# Residue replacements in a nanobody against an Asp23/Gls24 family protein

The surface covered by this nanobody consists mainly of two helices and nearby loops of its target, an Asp23/Gls24 family envelope stress response protein from Streptomycetaceae. One helix offers small and nonpolar residues, while the other carries charged side chains. All structures and effects on binding described here are computed, and none has been tested by experiment.

Target sequence: MRQPAQRASSREMSVLARTTAGGAALAVPGVVDLQPGLLDAVAQVSGGLLPGRVPGVTTRVLDGVLHVDVQFRAAADHRVLDVARAVRTAVTAEVRERTGHQRVVVHVLVTDAGV

Starting nanobody: QVQLQESGGGLVQPGSSLRLSCAASGFTFSDYVMHWVRQAPGKGPEWVSLISMSGLFINYATSVKGRFSISRDNPSKTLYLQMNSLRPEDSAVYYCARQPPNSYSSDNHLNALDYRGQGTQVTVSS

Predicted structure:
Amino acid sequence: MRQPAQRASSREMSVLARTTAGGAALAVPGVVDLQPGLLDAVAQVSGGLLPGRVPGVTTRVLDGVLHVDVQFRAAADHRVLDVARAVRTAVTAEVRERTGHQRVVVHVLVTDAGV
Amino acid sequence: QVQLQESGGGLVQPGSSLRLSCAASGFTFSDYVMHWVRQAPGKGPEWVSLISMSGLFINYATSVKGRFSISRDNPSKTLYLQMNSLRPEDSAVYYCARQPPNSYSSDNHLNALDYRGQGTQVTVSS
């Protein structure tokens, strides 16, 4: 049996999750900017921006869990681990609030921190 | 048509309080991280504060932390800045500005902003 309504809802949730995660991460003290990863660069080369794409943020749903990956650059005058923990907290809370999806896991990758 | 209209500025004495408002229209307000930015005569813009889309997370410039309070009301599409214990160095034109959810910047919060209002003048002097 096909589930086209479930797939459309999953895409809309993923778009909302990515846009929410980007905004939440940038709200955290010590986050300078989002840092696009290799996947973001490949998507640009293949001829266009995907709808709802947020450079430095990817999402996937596995076994009912929404996984959010956030890659960002931390300010030199902040402790990287404190910023990373704050990003995970902020993104988790905002994504849950805006999407209604409660099972959220946030993965952070920090680049150029303190260097 | 995107519009941000600030109000609530004025001429006040040091130590006074002011509350700025920013009325938003022409876009989905709740999709945007919102900012306050100020610019004094002859100086570049200075980032003041931001508030996340749901209002759960807030950040301030060090120069205003503890004196200023940002808030938002998404149903009324309004952003606020409560300014307490005002000082002469707070004198500036204050702008509200929005940050699109798909933006990124290599420098600072100011480079993430895609639109700002006309501003409201705050003058703190004896």

Numbering is sequential along each chain. At the start, the binder's CDR1 loop meets target R98 and G23, CDR2 gathers around target E94, and CDR3 reaches target T19, L26, P36 and P55. Each design is made from the parent sequence, the best one up to that point, and compared with it. Replacements always refer to the binder.

## 1. S54N and Y104K

Relative to the parent sequence, S54N with Y104K makes the predicted interaction weaker. Binder S54 hydrogen-bonds to target E94 through backbone and side chain, while binder Y104 rests against target P36 and P55. Lysine lacks the ring that suits proline, but the variant cannot be placed reliably, and neither replacement is isolated.

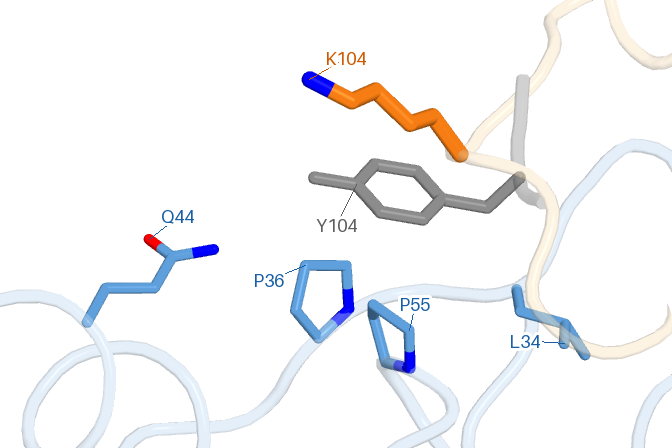
Y104K on the parent's pose near target P36 and P55, with the old side chain gray, the new one orange and target residues blue. In every panel, a dashed line is a polar contact in that particular model; the text counts only contacts that most of the models share.

## 2. S30D and S54D

S30D with S54D makes for a worse predicted binder. The backbone of binder S30 bonds to target R98, and binder S54 to target E94. The new contacts are uncertain, although an aspartate beside E94 would plausibly be repelled.

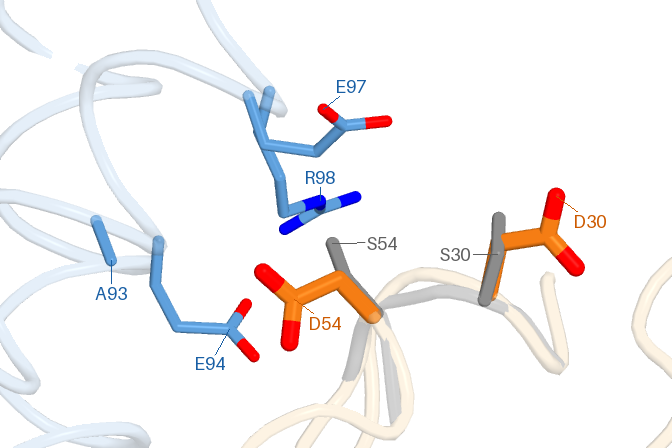
S30D and S54D on the parent's pose, near target E94, E97 and R98.

## 3. M53W and Y104L

With M53W and Y104L, computed affinity comes out behind the parent's. Binder M53 fits against target T20, G23 and R98. Rigid tryptophan may fit less easily than flexible methionine, and leucine removes the ring at 104, but no dependable structure distinguishes these explanations.

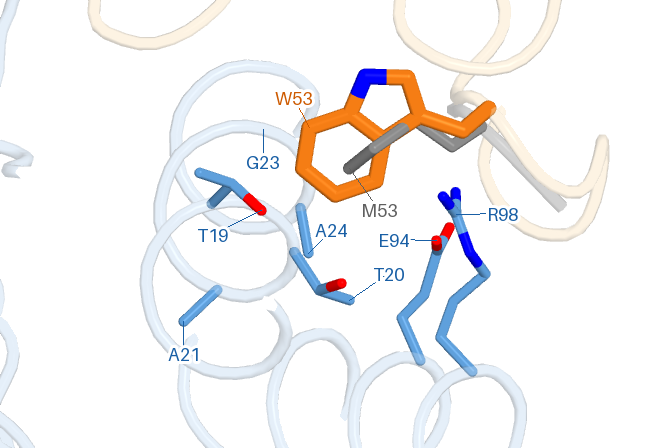
M53W among target T20, G23, A24 and R98.

## 4. S105E

S105E is a predicted regression from the parent sequence. Binder S105, in CDR3, only grazes target V32 and D33. The variant's placement is unresolved, so crowding or charge repulsion beside D33 remains an inference.

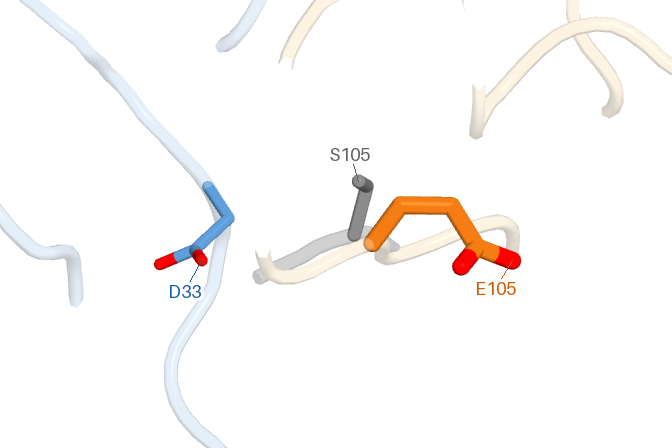
S105E on the parent's pose, beside target D33.

## 5. P101F and S105G

P101F with S105G makes the modelled interaction stronger. Binder P101 lies against target T19, whereas F101 finds no lasting contact. Binder G105 turns a marginal touch into a backbone hydrogen bond to target D33, perhaps because glycine lets the loop bend more freely. Elsewhere, binder V33 gains packing against target A27, and binder M53 against target A24 and E94. The credit cannot be divided, and both replacements are carried forward.

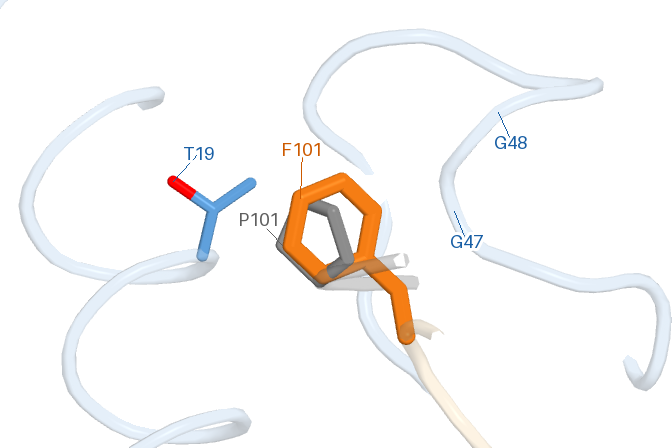
P101F with target T19, G47 and G48.

## 6. F57W and H109Y

F57W with H109Y is expected to make a far worse binder. In the new parent sequence, F57 of CDR2 sits against target A27, V28 and A90, while binder H109 has no persistent contact. A larger ring may overfill that nonpolar patch, though the variant's geometry is uncertain and H109Y could contribute.

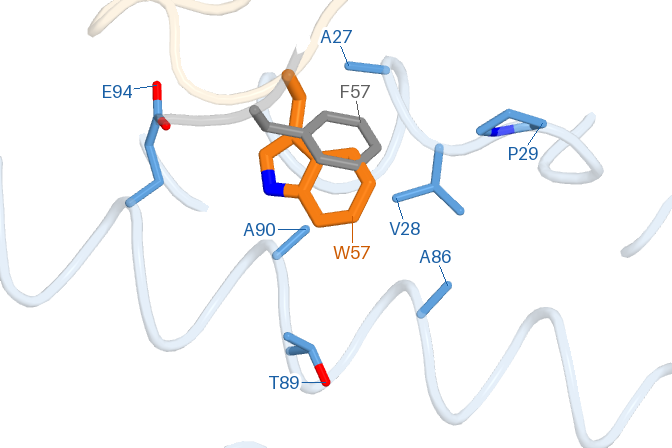
F57W near target A27, V28, A90 and E94.

## 7. V33A and Y104D

The predicted affinity of the variant with V33A and Y104D falls far behind. Binder V33 covers target G23 and A27, and binder Y104 leans on target P55. Both replacements remove nonpolar surface, a possible explanation that cannot be checked without a trustworthy complex.

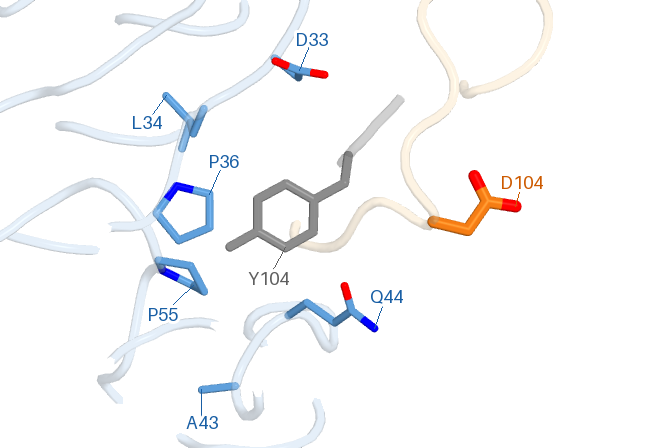
Y104D on the parent's pose, near target D33, L34 and P55.

## 8. S52Y and Y104L

S52Y with Y104L is a large computed regression. Binder S52, in CDR2, nestles against target E94 and hydrogen-bonds to it. Tyrosine would carry its hydroxyl much farther out, while leucine removes the binder's ring beside target P55. Where either new side chain settles is unknown.

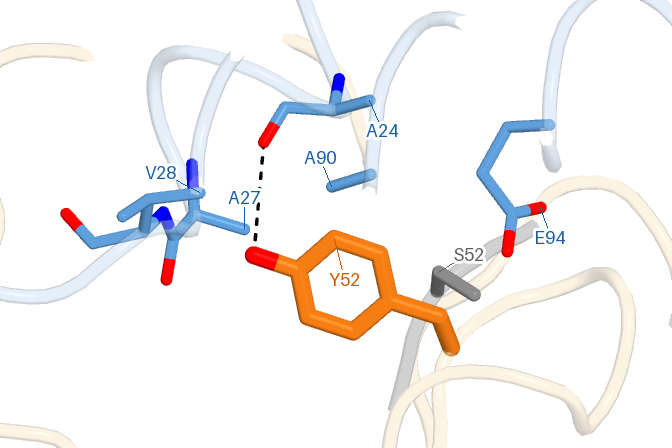
S52Y near target A24, A27 and E94.

## 9. S52T and Y104D

S52T with Y104D makes the predicted interaction much weaker. Threonine retains a hydroxyl that could bond to target E94, whereas aspartate substitutes a charge for the ring against target P55. The latter is the more drastic change, but this pair yields no reliable structure and cannot alone assign the loss.

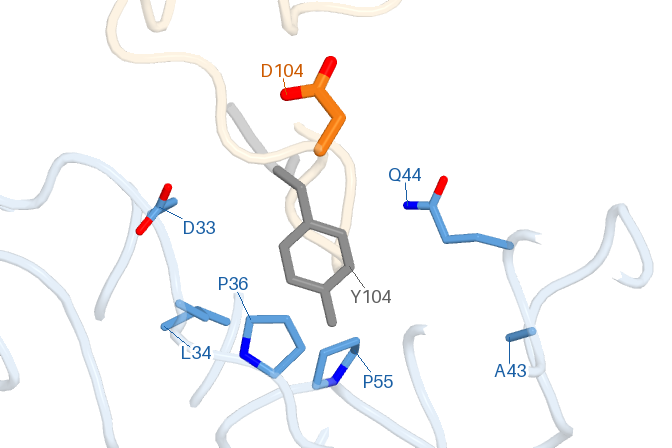
Y104D near target D33, P36 and P55.

## 10. L56Y and P100Y

L56Y with P100Y makes for a far worse modelled binder. Binder L56 lies along target A93, E94 and E97, with a backbone hydrogen bond to E94, and binder P100 just brushes target L26. Added bulk at the helix or lost rigidity in CDR3 might be responsible; the new contacts are undetermined.

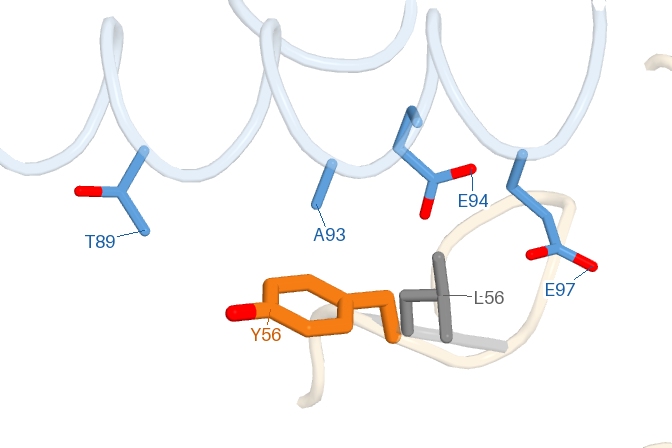
L56Y beside target T89, A93, E94 and E97.

## 11. Y104D

With Y104D alone, expected affinity comes out far behind the parent's. Although the variant has no well-defined placement, this suggests that the tyrosine against target P55 matters, or that negative charge is poorly tolerated there. This replacement could by itself account for the losses in designs 7 and 9.

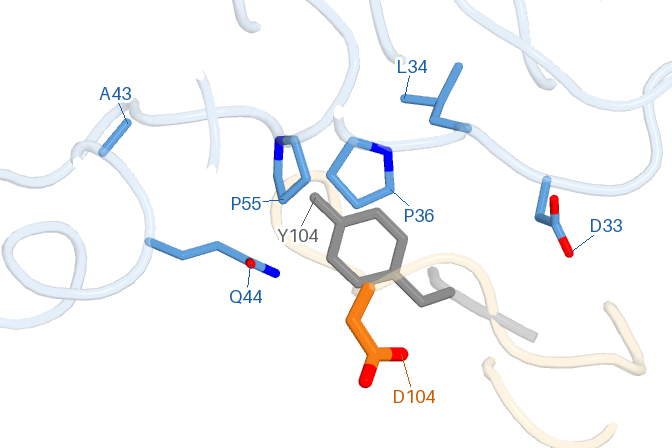
Y104D with target D33, L34, P36 and P55.

## 12. L50F and S54G

L50F with S54G is a steep predicted regression. Binder L50 contacts target A27, and binder S54 bonds to target E94 while touching E97. Phenylalanine may crowd the first site, and glycine removes the hydroxyl from the second, but the complex is too uncertain to show either effect.

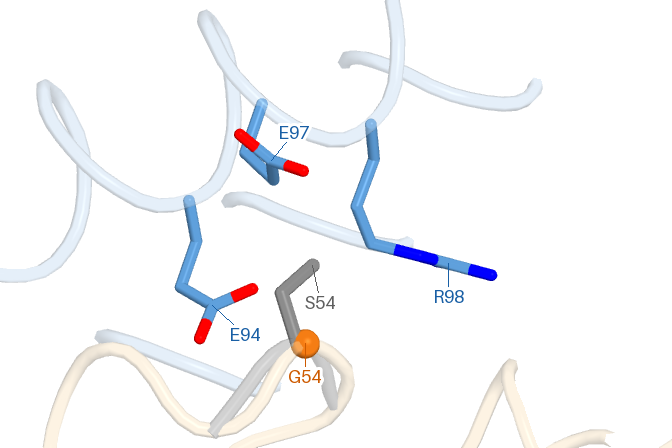
S54G on the parent's pose, near target E94, E97 and R98.

## 13. Q99Y and G105Y

Q99Y with G105Y makes the computed interaction much weaker. Binder Q99 bonds to the backbone of target G23 and touches L26, while the backbone of binder G105 bonds to target D33. Bulky rings could disturb either CDR3 contact, though their positions cannot be established.

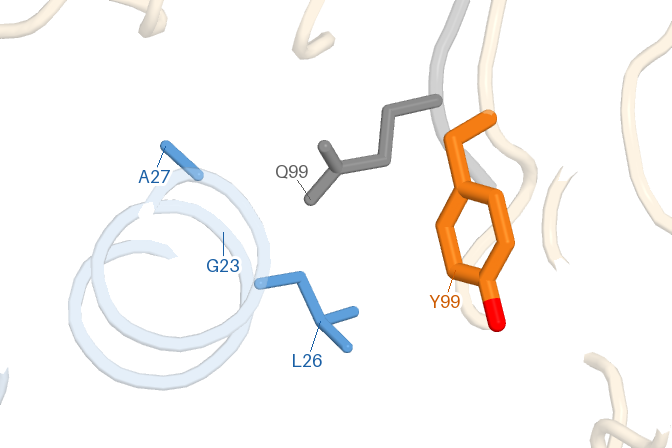
Q99Y near target G23, L26 and A27.

## 14. M53R and Y104D

M53R with Y104D makes for a far worse predicted binder. Binder M53 lies among target T20, A24, E94 and R98, where arginine would face both an opposite and a like charge. No credible arrangement emerges, and since Y104D alone brings a large loss, little can be concluded about M53R.

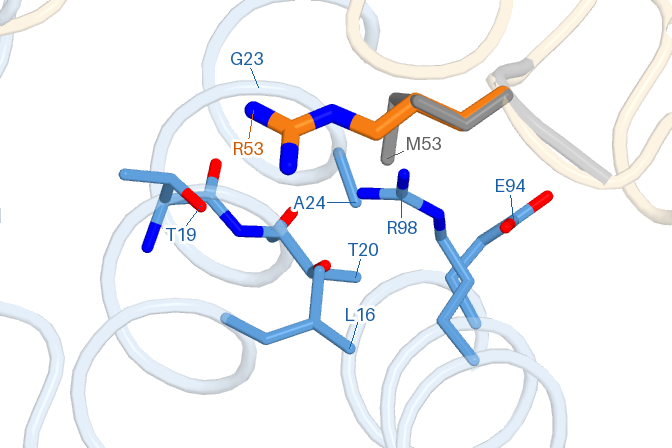
M53R on the parent's pose, among target T20, A24, E94 and R98.

## 15. S52T

The modelled affinity of the S52T variant comes out ahead of the parent's. Like serine, binder T52 lies against target E94 and hydrogen-bonds to it. Binder N59 gains a bond to the backbone of target A27, while binder Q99 loses its packing with target L26. The unchanged local contacts do not explain the gain, although the added methyl group may steady the hydroxyl. S52T is carried forward, and Y104D becomes the likely cause of the loss in design 9.

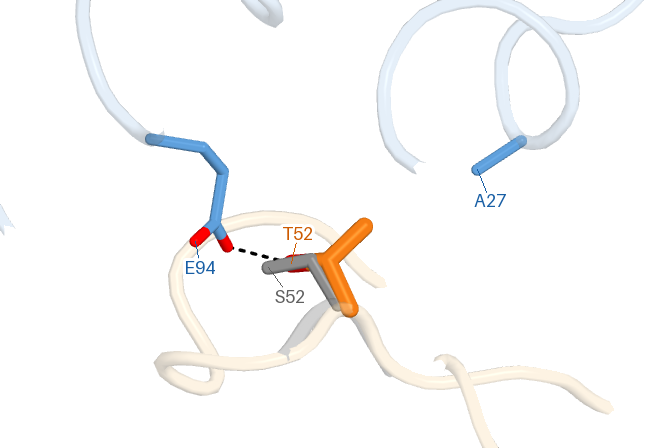
S52T with target A27 and E94.

## 16. I58A and D107G

I58A with D107G is a large predicted improvement on the parent sequence. Neither original residue holds a consistent target contact. Binder A58 now lightly touches target A27, and binder G107 forms a backbone hydrogen bond to target D33. Removing an aspartate may relieve repulsion and let CDR3 approach, although neither replacement is tested alone.

Binder F101 now meets target R53 and V54, and binder M53 gains target T19 while losing G23. Binder S54 leaves target E97, and binder N59 loses its bond to target A27. Both replacements are kept.

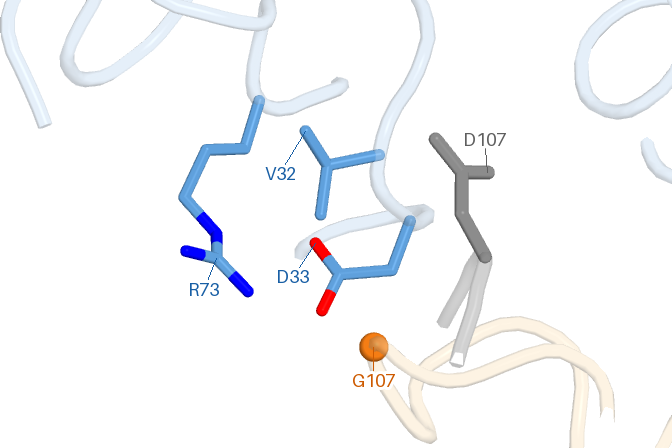
D107G near target V32, D33 and R73, with the old binder laid onto the new pose.

## What the predictions favor

The best design overall carries S52T, I58A, P101F, S105G and D107G. It is predicted to bind far better than the starting nanobody, and its interface is modelled with confidence.

Final sequence: QVQLQESGGGLVQPGSSLRLSCAASGFTFSDYVMHWVRQAPGKGPEWVSLITMSGLFANYATSVKGRFSISRDNPSKTLYLQMNSLRPEDSAVYYCARQPFNSYGSGNHLNALDYRGQGTQVTVSS

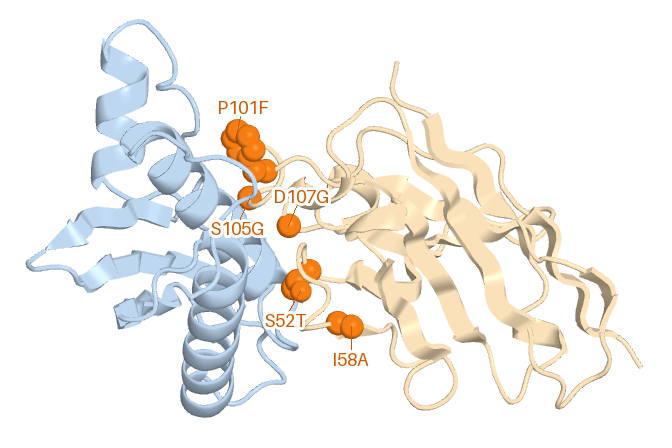
The final complex, with the target pale blue, the binder pale orange and side chains that differ from the start as orange spheres.

Along the charged helix, the predictions favor small hydroxyl-bearing residues, binder T52 and S54, bonded to target E94. Target R98 is held by the backbone of binder S30 and a salt bridge from binder D31. Nonpolar binder residues V33, L50, M53, L56 and F57 cover the surrounding helical surface.

In CDR3, they favor aromatic residues at 101 and 104 alongside glycines at 105 and 107, though F101 and the glycines are supported only by paired replacements. In the final model, binder Y104 lies among target T19, G22, G23, L26, L34 and V54, and hydrogen-bonds to the backbones of T19 and L34.

The predictions argue most clearly against acidic residues at binder positions 104 and 105, near target D33. On the weaker evidence of paired replacements, they also discourage replacing binder S54 or adding bulky rings at the closely fitted CDR2 positions 50, 52, 53, 56 and 57.